Designing a minibinder against the nickel chaperone HypA

The exposed edge of a β-strand poses an awkward chemical problem. Its backbone amides and carbonyls need precisely placed partners, while its side chains mix charge with hydrophobic surface. Such an edge, beside a short helical stretch, formed the site on HypA, a hydrogenase maturation nickel metallochaperone from an Elusimicrobiota bacterium. All structures and effects here were computed by comparing predicted interfaces, and none was measured.

Target sequence: MHEHATIDGIVKAILKDPSLKGASKVSEVFLRIGALEFHSEAAFRQGFEVAVQGTVLAGAALRLDVVLPELKCEACGHKDVCREGEVDPHEKLPVRECPKCQSLARISGGRGVDKIELSVEGR

Starting binder, 65 residues: MTMRYRVTLENTEDGIHVTLTADNGEASVELNVRGRFLPDVFDSDEDIEAMEELVEAFEELVEAA

This is the structural model for those sequences.
């Protein structure tokens, strides 16, 4: 359950933020997150909502900027963005044929969390 | 007036950038933390340690990819 570990890690990290001392609420959580961190955006959002219950994050709006994996062909320079569902999150080193030249091209990106932003209200 | 804060952690080519923006509706301040630049708002040893733990936790999320 990779999604749950990622969600738990995000929530645990956010709750370490000393600027939350004295906060009355967190109104919004923004994440820039790779598409390969979850199977479904809806399931990720639901899991996040559950994980934040009982914390200052409860009720915060979750805004996602989902980063898609990218095919980059080193043989001919062709680039594509992989759409949702085109890459299995369980593939460790995805490789596909380039649509231009049929050389094998690597698929990269679309993993990890590379930006977190909190909107916080104090008293 | 309610004090509003925006706390940003972002992985960049130059490393982890932490920005704190505080705004009371009349004025705002932006503080950047990068390596040797800690915000003045975190001037207790406890708060500095908490911020370092936050950055470490975020780095693990970046590296989980």
């Amino acid at each position: 359950m990779h999604e749950h570990a990622t969600i738990d890690g995000i929530v645990k990290a956010i709750l370490k933020d000393p600027s939350l001392k004295g906060a009355s609420k967190v109104s919004e959580v923004f994440l820039r997150i790779g598409a390969l961190e979850f199977h479904s955006e809806a399931a990720f959002r639901q899991g996040f909502e559950v994980a934040v219950q009982g914390t200052v994050l409860a009720g915060a709006a979750l805004r996602l900027d989902v980063v898609l994996p990218e095919l980059k062909c080193e043989a001919c320079g062709h680039k594509d963005v992989c759409r949702e569902g085109e890459v299995d999150p369980h593939e460790k080193l995805p490789v596909r044929e380039c649509p231009k030249c049929q050389s094998l091209a690597r698929i990269s990106g679309g993993r990890g969390v590379d930006k977190i932003e909190l909107s916080v209200e104090g008293r | 007036m309610t004090m509003r804060y925006r706390v940003t952690l972002e992985n960049t080519e130059d490393g982890i950038h932490v920005t704190l923006t505080a705004d009371n509706g009349e004025a705002s301040v932006e503080l950047n933390v990068r390596g040797r630049f800690l915000p003045d708002v975190f001037d207790s040893d406890e708060d500095i340690e908490a911020m370092e733990e936050l950055v470490e936790a975020f780095e693990e999320l970046v590296e989980a990819a």

In the starting model, the binder's first strand paired with target residues D114 to V120, and its helix lay against the target around A13 to P18. Each variant was compared with the parent sequence, meaning the best design up to that point.

The first variant combined V7Y, N11H, E53W and F58N. Binder V7 and N11 had made backbone hydrogen bonds with target L118 and D114, E53 had grazed target K16, and F58 had rested on target V113 to I116. This binder was predicted to be a far weaker hit than the parent sequence. No reliable pose emerged. Crowding the paired strand or removing the aromatic ring could have been responsible, but the mutations could not be judged separately.

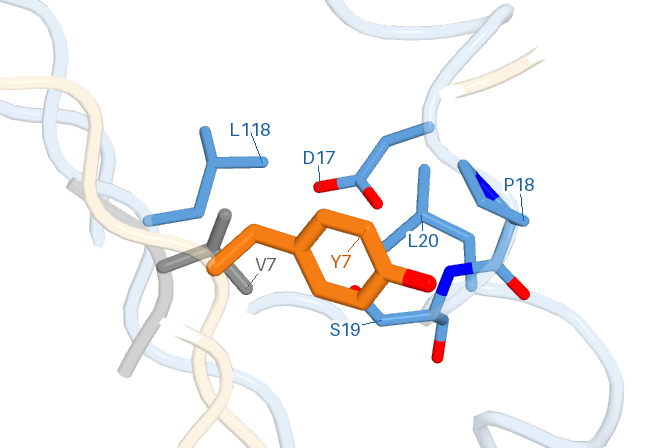
V7Y, with the variant laid onto the earlier pose near target D17 to L20 and L118; close-ups show old side chains in gray, new ones in orange and target residues in blue. Only one of the repeated predictions is pictured each time, with dashes for its possible hydrogen bonds; a bond that most other predictions lack is treated as absent in the text.

R4H altered a strand arginine that had only brushed target V120 and E121. With this mutation, the target was expected to be held about equally tightly. The histidine lay against target E121, perhaps replacing one marginal contact with another. The parent sequence was kept.

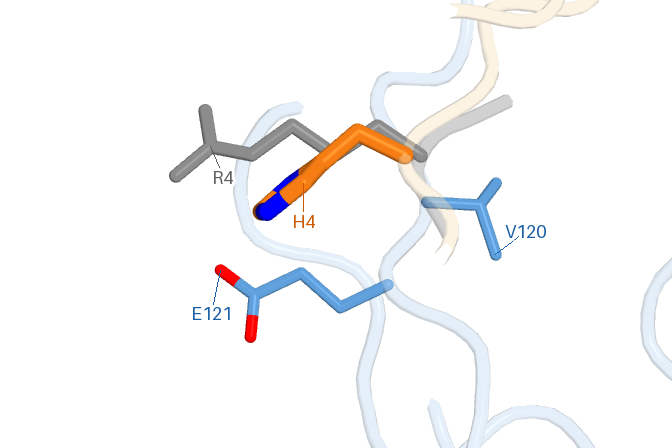
R4H beside target V120 and E121.

E10Q neutralized a strand glutamate that had formed a salt bridge with target R32 and leaned on target K115. The binder bearing it was predicted to engage the target less tightly than the parent sequence did. Its pose was uncertain. Glutamine is nearly the same size as glutamate, so the likely loss was the negative charge between two basic target residues.

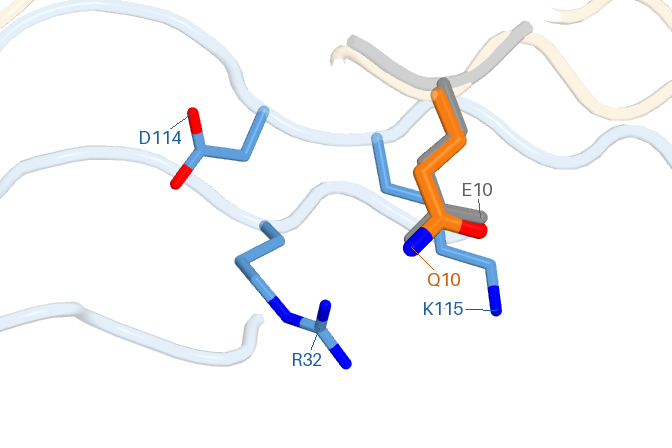
E10Q with target R32, D114 and K115.

The binder was next changed by Y5L, E46T, A50L and M51L. Y5 had lain against target V120 and paired with its backbone, A50 and M51 had touched target P18, and E46 had no lasting contact. What followed for predicted binding was severe impairment. The model could not place this binder with confidence. Losing the tyrosine ring or reshaping the surface facing target P18 were both plausible causes.

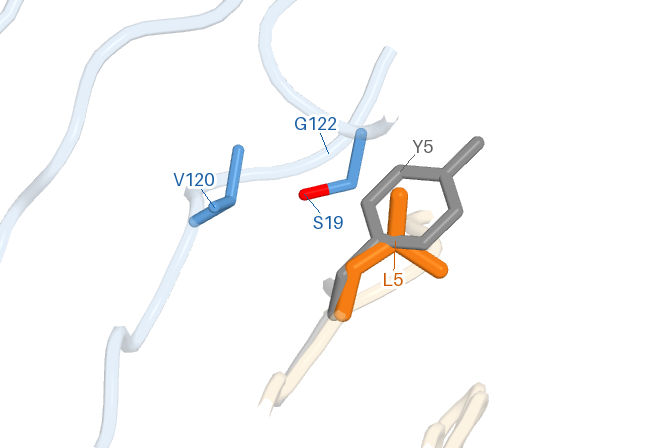
Y5L near target S19, V120 and G122.

E49R reversed the charge of a helix residue that had no steady contact with the target. This binder was a stronger predicted hit than the parent sequence. The arginine also stayed clear of the target, but binder R6 gained a salt bridge with target E117, while binder F58 lost touch with target V113. The benefit seemed indirect, possibly through the charge balance of a very acidic helix. E49R entered the parent sequence.

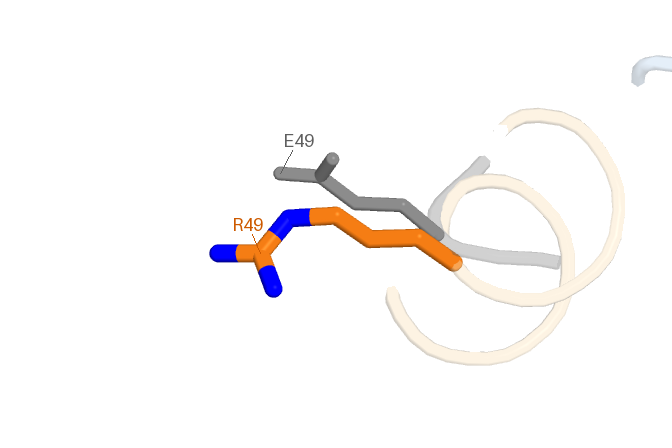
E49R, with no target residue close enough to be drawn.

I48V shortened the neighboring helix residue, which likewise had no regular partner on the target. The modelled grip on the target remained about equally tight. Valine made no steady contact either, and a methyl group probably mattered little away from the interface. The mutation was not retained.

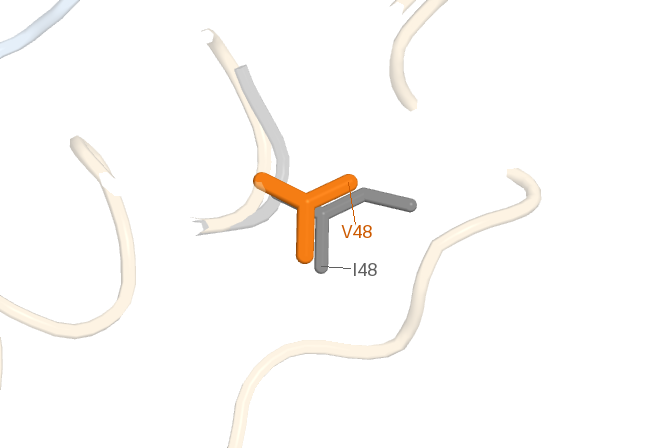
I48V, with no target residue near enough to show.

M3L replaced a loop methionine whose backbone had hydrogen-bonded to target G122. The variant was computed to engage the target less tightly than the parent sequence did. Leucine kept that bond. Elsewhere, binder R6 lost its salt bridge with target E117, and binder F58 regained target V113. The lost ion pair may have mattered, though the local contacts did not explain why it went.

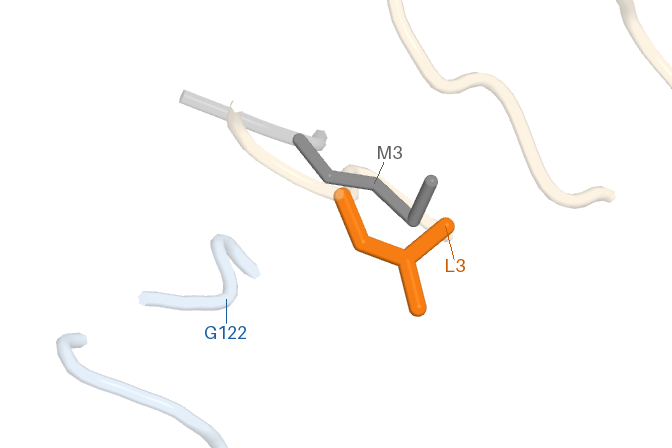
M3L beside target G122.

V7F, T8F, F42K and M51G were introduced together. V7 had paired with and nestled against target L118, T8 had touched target K115 and hydrogen-bonded to E117, and F42 and M51 had rested on target P18. The predicted consequence was a large impairment of binding, with no dependable pose. The set added bulky rings to the strand, removed a hydroxyl and stripped hydrophobic cover from the target proline, any of which might have been costly.

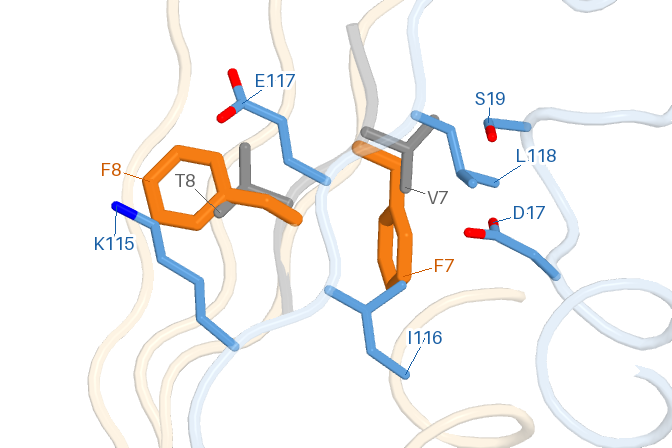
V7F and T8F near target D17, S19 and K115 to L118.

Another variant carried T8R, E10Q, F42V and A50Q. Binder T8 had hydrogen-bonded to target E117, E10 had paired with target R32, and F42 and A50 had bordered target P18. It was predicted to be a much weaker hit than the parent sequence, and its placement was unresolved. E10Q had already been unfavorable alone, and an arginine near target K115 may have added repulsion, but the share of each mutation remained unknown.

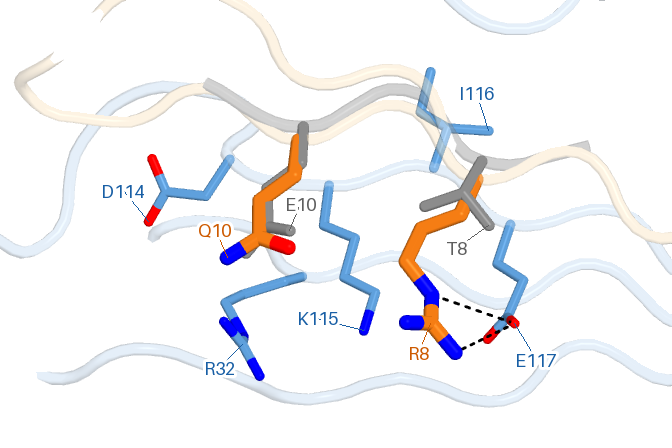
T8R and E10Q with target R32 and D114 to E117.

A57I enlarged a helix alanine that had sat against target A13 and K16. With isoleucine there, the target was expected to be held more weakly. The new side chain touched the same residues, while binder L61 lost target G9 and binder F58 picked up target V113. The branched group probably nudged the helix out of a close fit without finding a new partner.

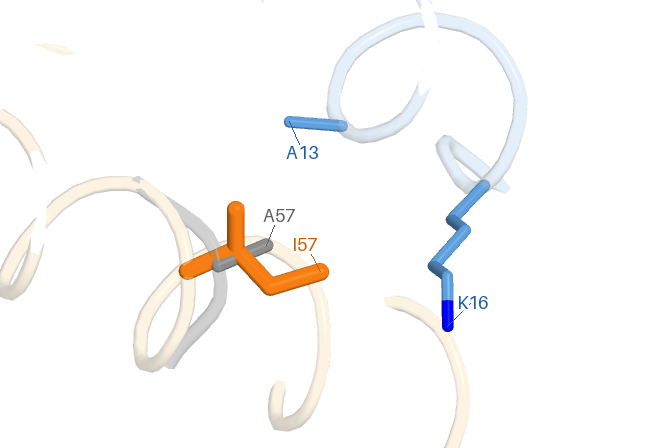
A57I against target A13 and K16.

F58M exchanged the helix phenylalanine that had covered target D114, K115 and I116. The binder bearing it engaged the target far less tightly in the prediction than the parent sequence did. No trustworthy pose was found. Methionine is hydrophobic but flexible, which suggested that the broad, rigid ring supported this arrangement of helix and strand. That reading also fitted the earlier variant containing F58N.

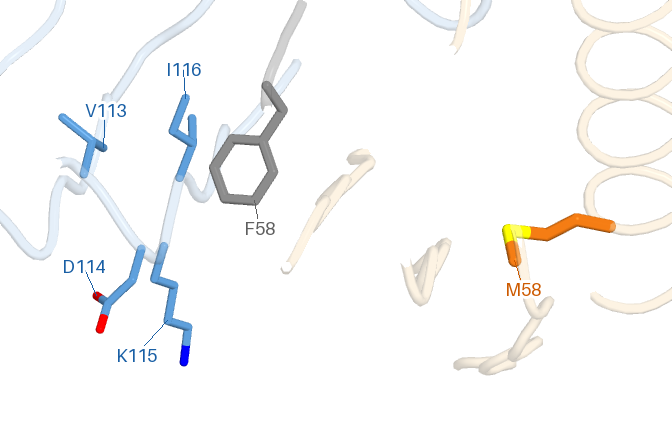
F58M, with the variant laid onto the earlier pose beside target V113 to I116.

The binder was then changed by R6S, M51Q, L54Y and V62G. R6 had formed a salt bridge with target E117, M51 had touched target P18, L54 had met target A13 and D17, and V62 had skimmed target V113 and D114. Predicted binding was greatly impaired. Serine hardly reached target E117, and binder T8 lost its hydrogen bond to that residue too. Glutamine still met target P18, tyrosine added target K16, and glycine made only glancing contact. The loss of polar partners for target E117 was one possible cause, alongside glycine's tendency to destabilize helices.

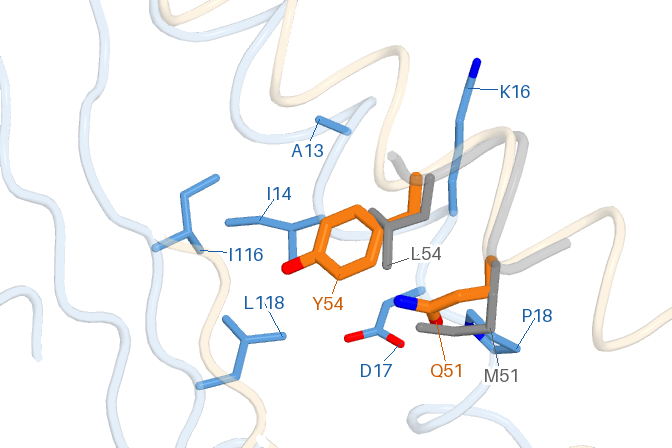
L54Y and M51Q near target A13, I14, K16 to P18, I116 and L118.

A27V enlarged an alanine in the binder's third strand that had no steady target contact. This binder was predicted to be a far stronger hit than the parent sequence. Valine stayed away from the target as well, but the pose shifted. Binder R4 settled against target E121, N11 hydrogen-bonded to the backbone of target V113, and L38 reached target D114. Binder Y5, T8 and D47 gave up packing against target S19, K115 and P18, respectively. Valine favors β-strands and may have firmed up the sheet, changing how it met the target. A27V joined E49R in the parent sequence.

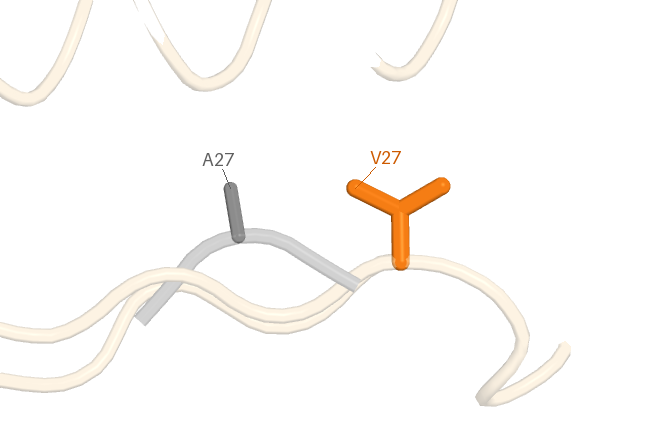
A27V, with the old binder laid onto the new pose and no target residue close enough to be drawn.

E53D shortened a helix glutamate that, in this pose, had no persistent target contact. The target was now expected to be held much more weakly. Aspartate merely grazed target K16. Binder Y5 and N11 lost hydrogen bonds to the backbone of target S19 and V113, and V7 lost its packing on target L118, although T8 gained contact with target K115 and E117. Aspartate suits helices less well than glutamate, so a disturbance of the binder's fold may have spread to the strand.

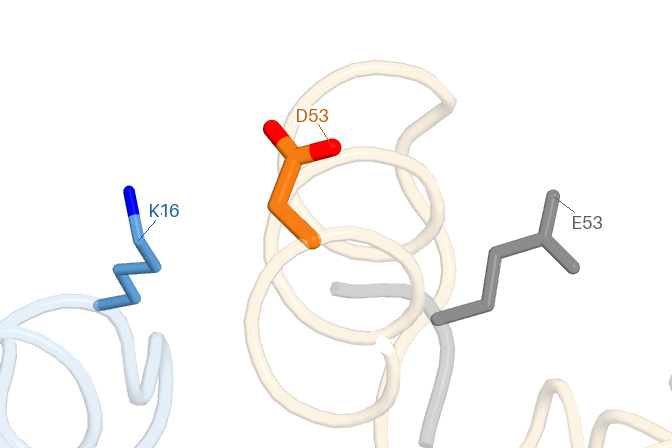
E53D near target K16, with the old binder laid onto the new pose.

L9A trimmed a strand leucine that had both paired with the backbone of target I116 and packed against that residue. The variant was modelled to engage the target far less tightly than the parent sequence did. Alanine kept the backbone bond but lost the packing. Binder R4, V7 and N11 also lost interactions with target E121, L118 and V113, despite added contacts from binder T8 and E10. Backbone pairing apparently needed the support of a substantial hydrophobic side chain here.

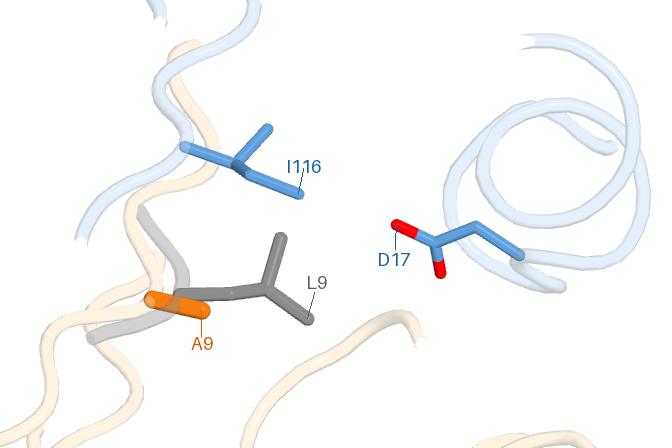
L9A near target D17 and I116.

M1G, T2P, M3L and M51V were made together. M1 and T2 had flitted against the target's C-terminal residues, M3 had hydrogen-bonded to target G122, and M51 had rested on target P18. What followed for predicted binding was enhancement. Glycine made no steady contact, proline brushed the target's tail, leucine kept the backbone bond and valine still met target P18. Binder V7 gained contact with target S19. M3L had been unfavorable alone in an earlier parent sequence, so its companions or the shifted pose may have offset it. All four mutations were carried forward, with none individually credited.

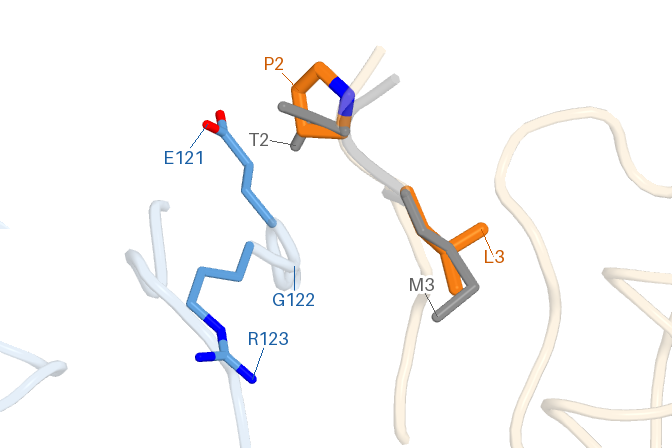
M3L and T2P beside target E121, G122 and R123.

The best design overall carried M1G, T2P, M3L, A27V, E49R and M51V. It had a confidently modelled interface and was predicted to bind far better than the starting binder.

Final binder: GPLRYRVTLENTEDGIHVTLTADNGEVSVELNVRGRFLPDVFDSDEDIRAVEELVEAFEELVEAA

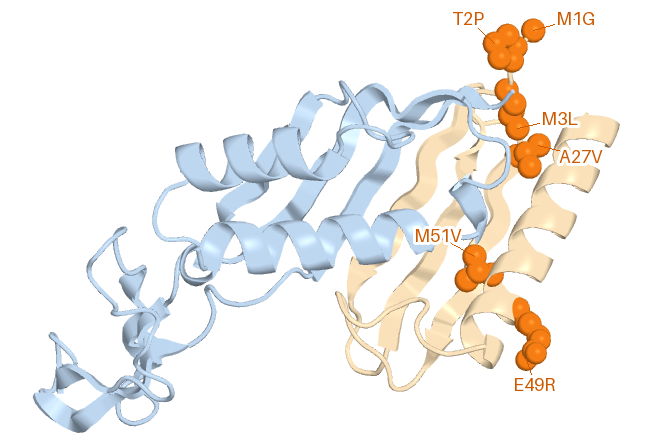
The final complex, with the target in pale blue, the binder in pale orange and side chains that differ from the start as orange spheres.

The predictions favored a binder that paired its backbone with target G122, V120, L118, I116 and D114 through positions 3, 5, 7, 9 and 11. Hydrophobic side chains backed that pairing, with Y5 on target V120, V7 on target L118 and, most clearly, L9 on target I116. Polar side chains complemented the target's charges: binder E10 met R32, binder R6 and T8 met E117, binder R4 met E121, and binder D43 met K16. In the final pose, binder L38 covered target D114 to I116, while binder F42, V51 and V55 supplied nonpolar surface around target P18 and S19.

The predictions also favored valine at binder position 27 and arginine at 49, both away from the target. They argued against neutralizing binder E10, truncating L9 or shortening E53 to aspartate. Enlarging binder A57 and replacing the F58 ring were unfavorable in the earlier pose, though neither was retested after the shift. Bulky replacements at binder positions 7 and 8 warranted caution, having appeared only in combinations predicted to bind much more weakly.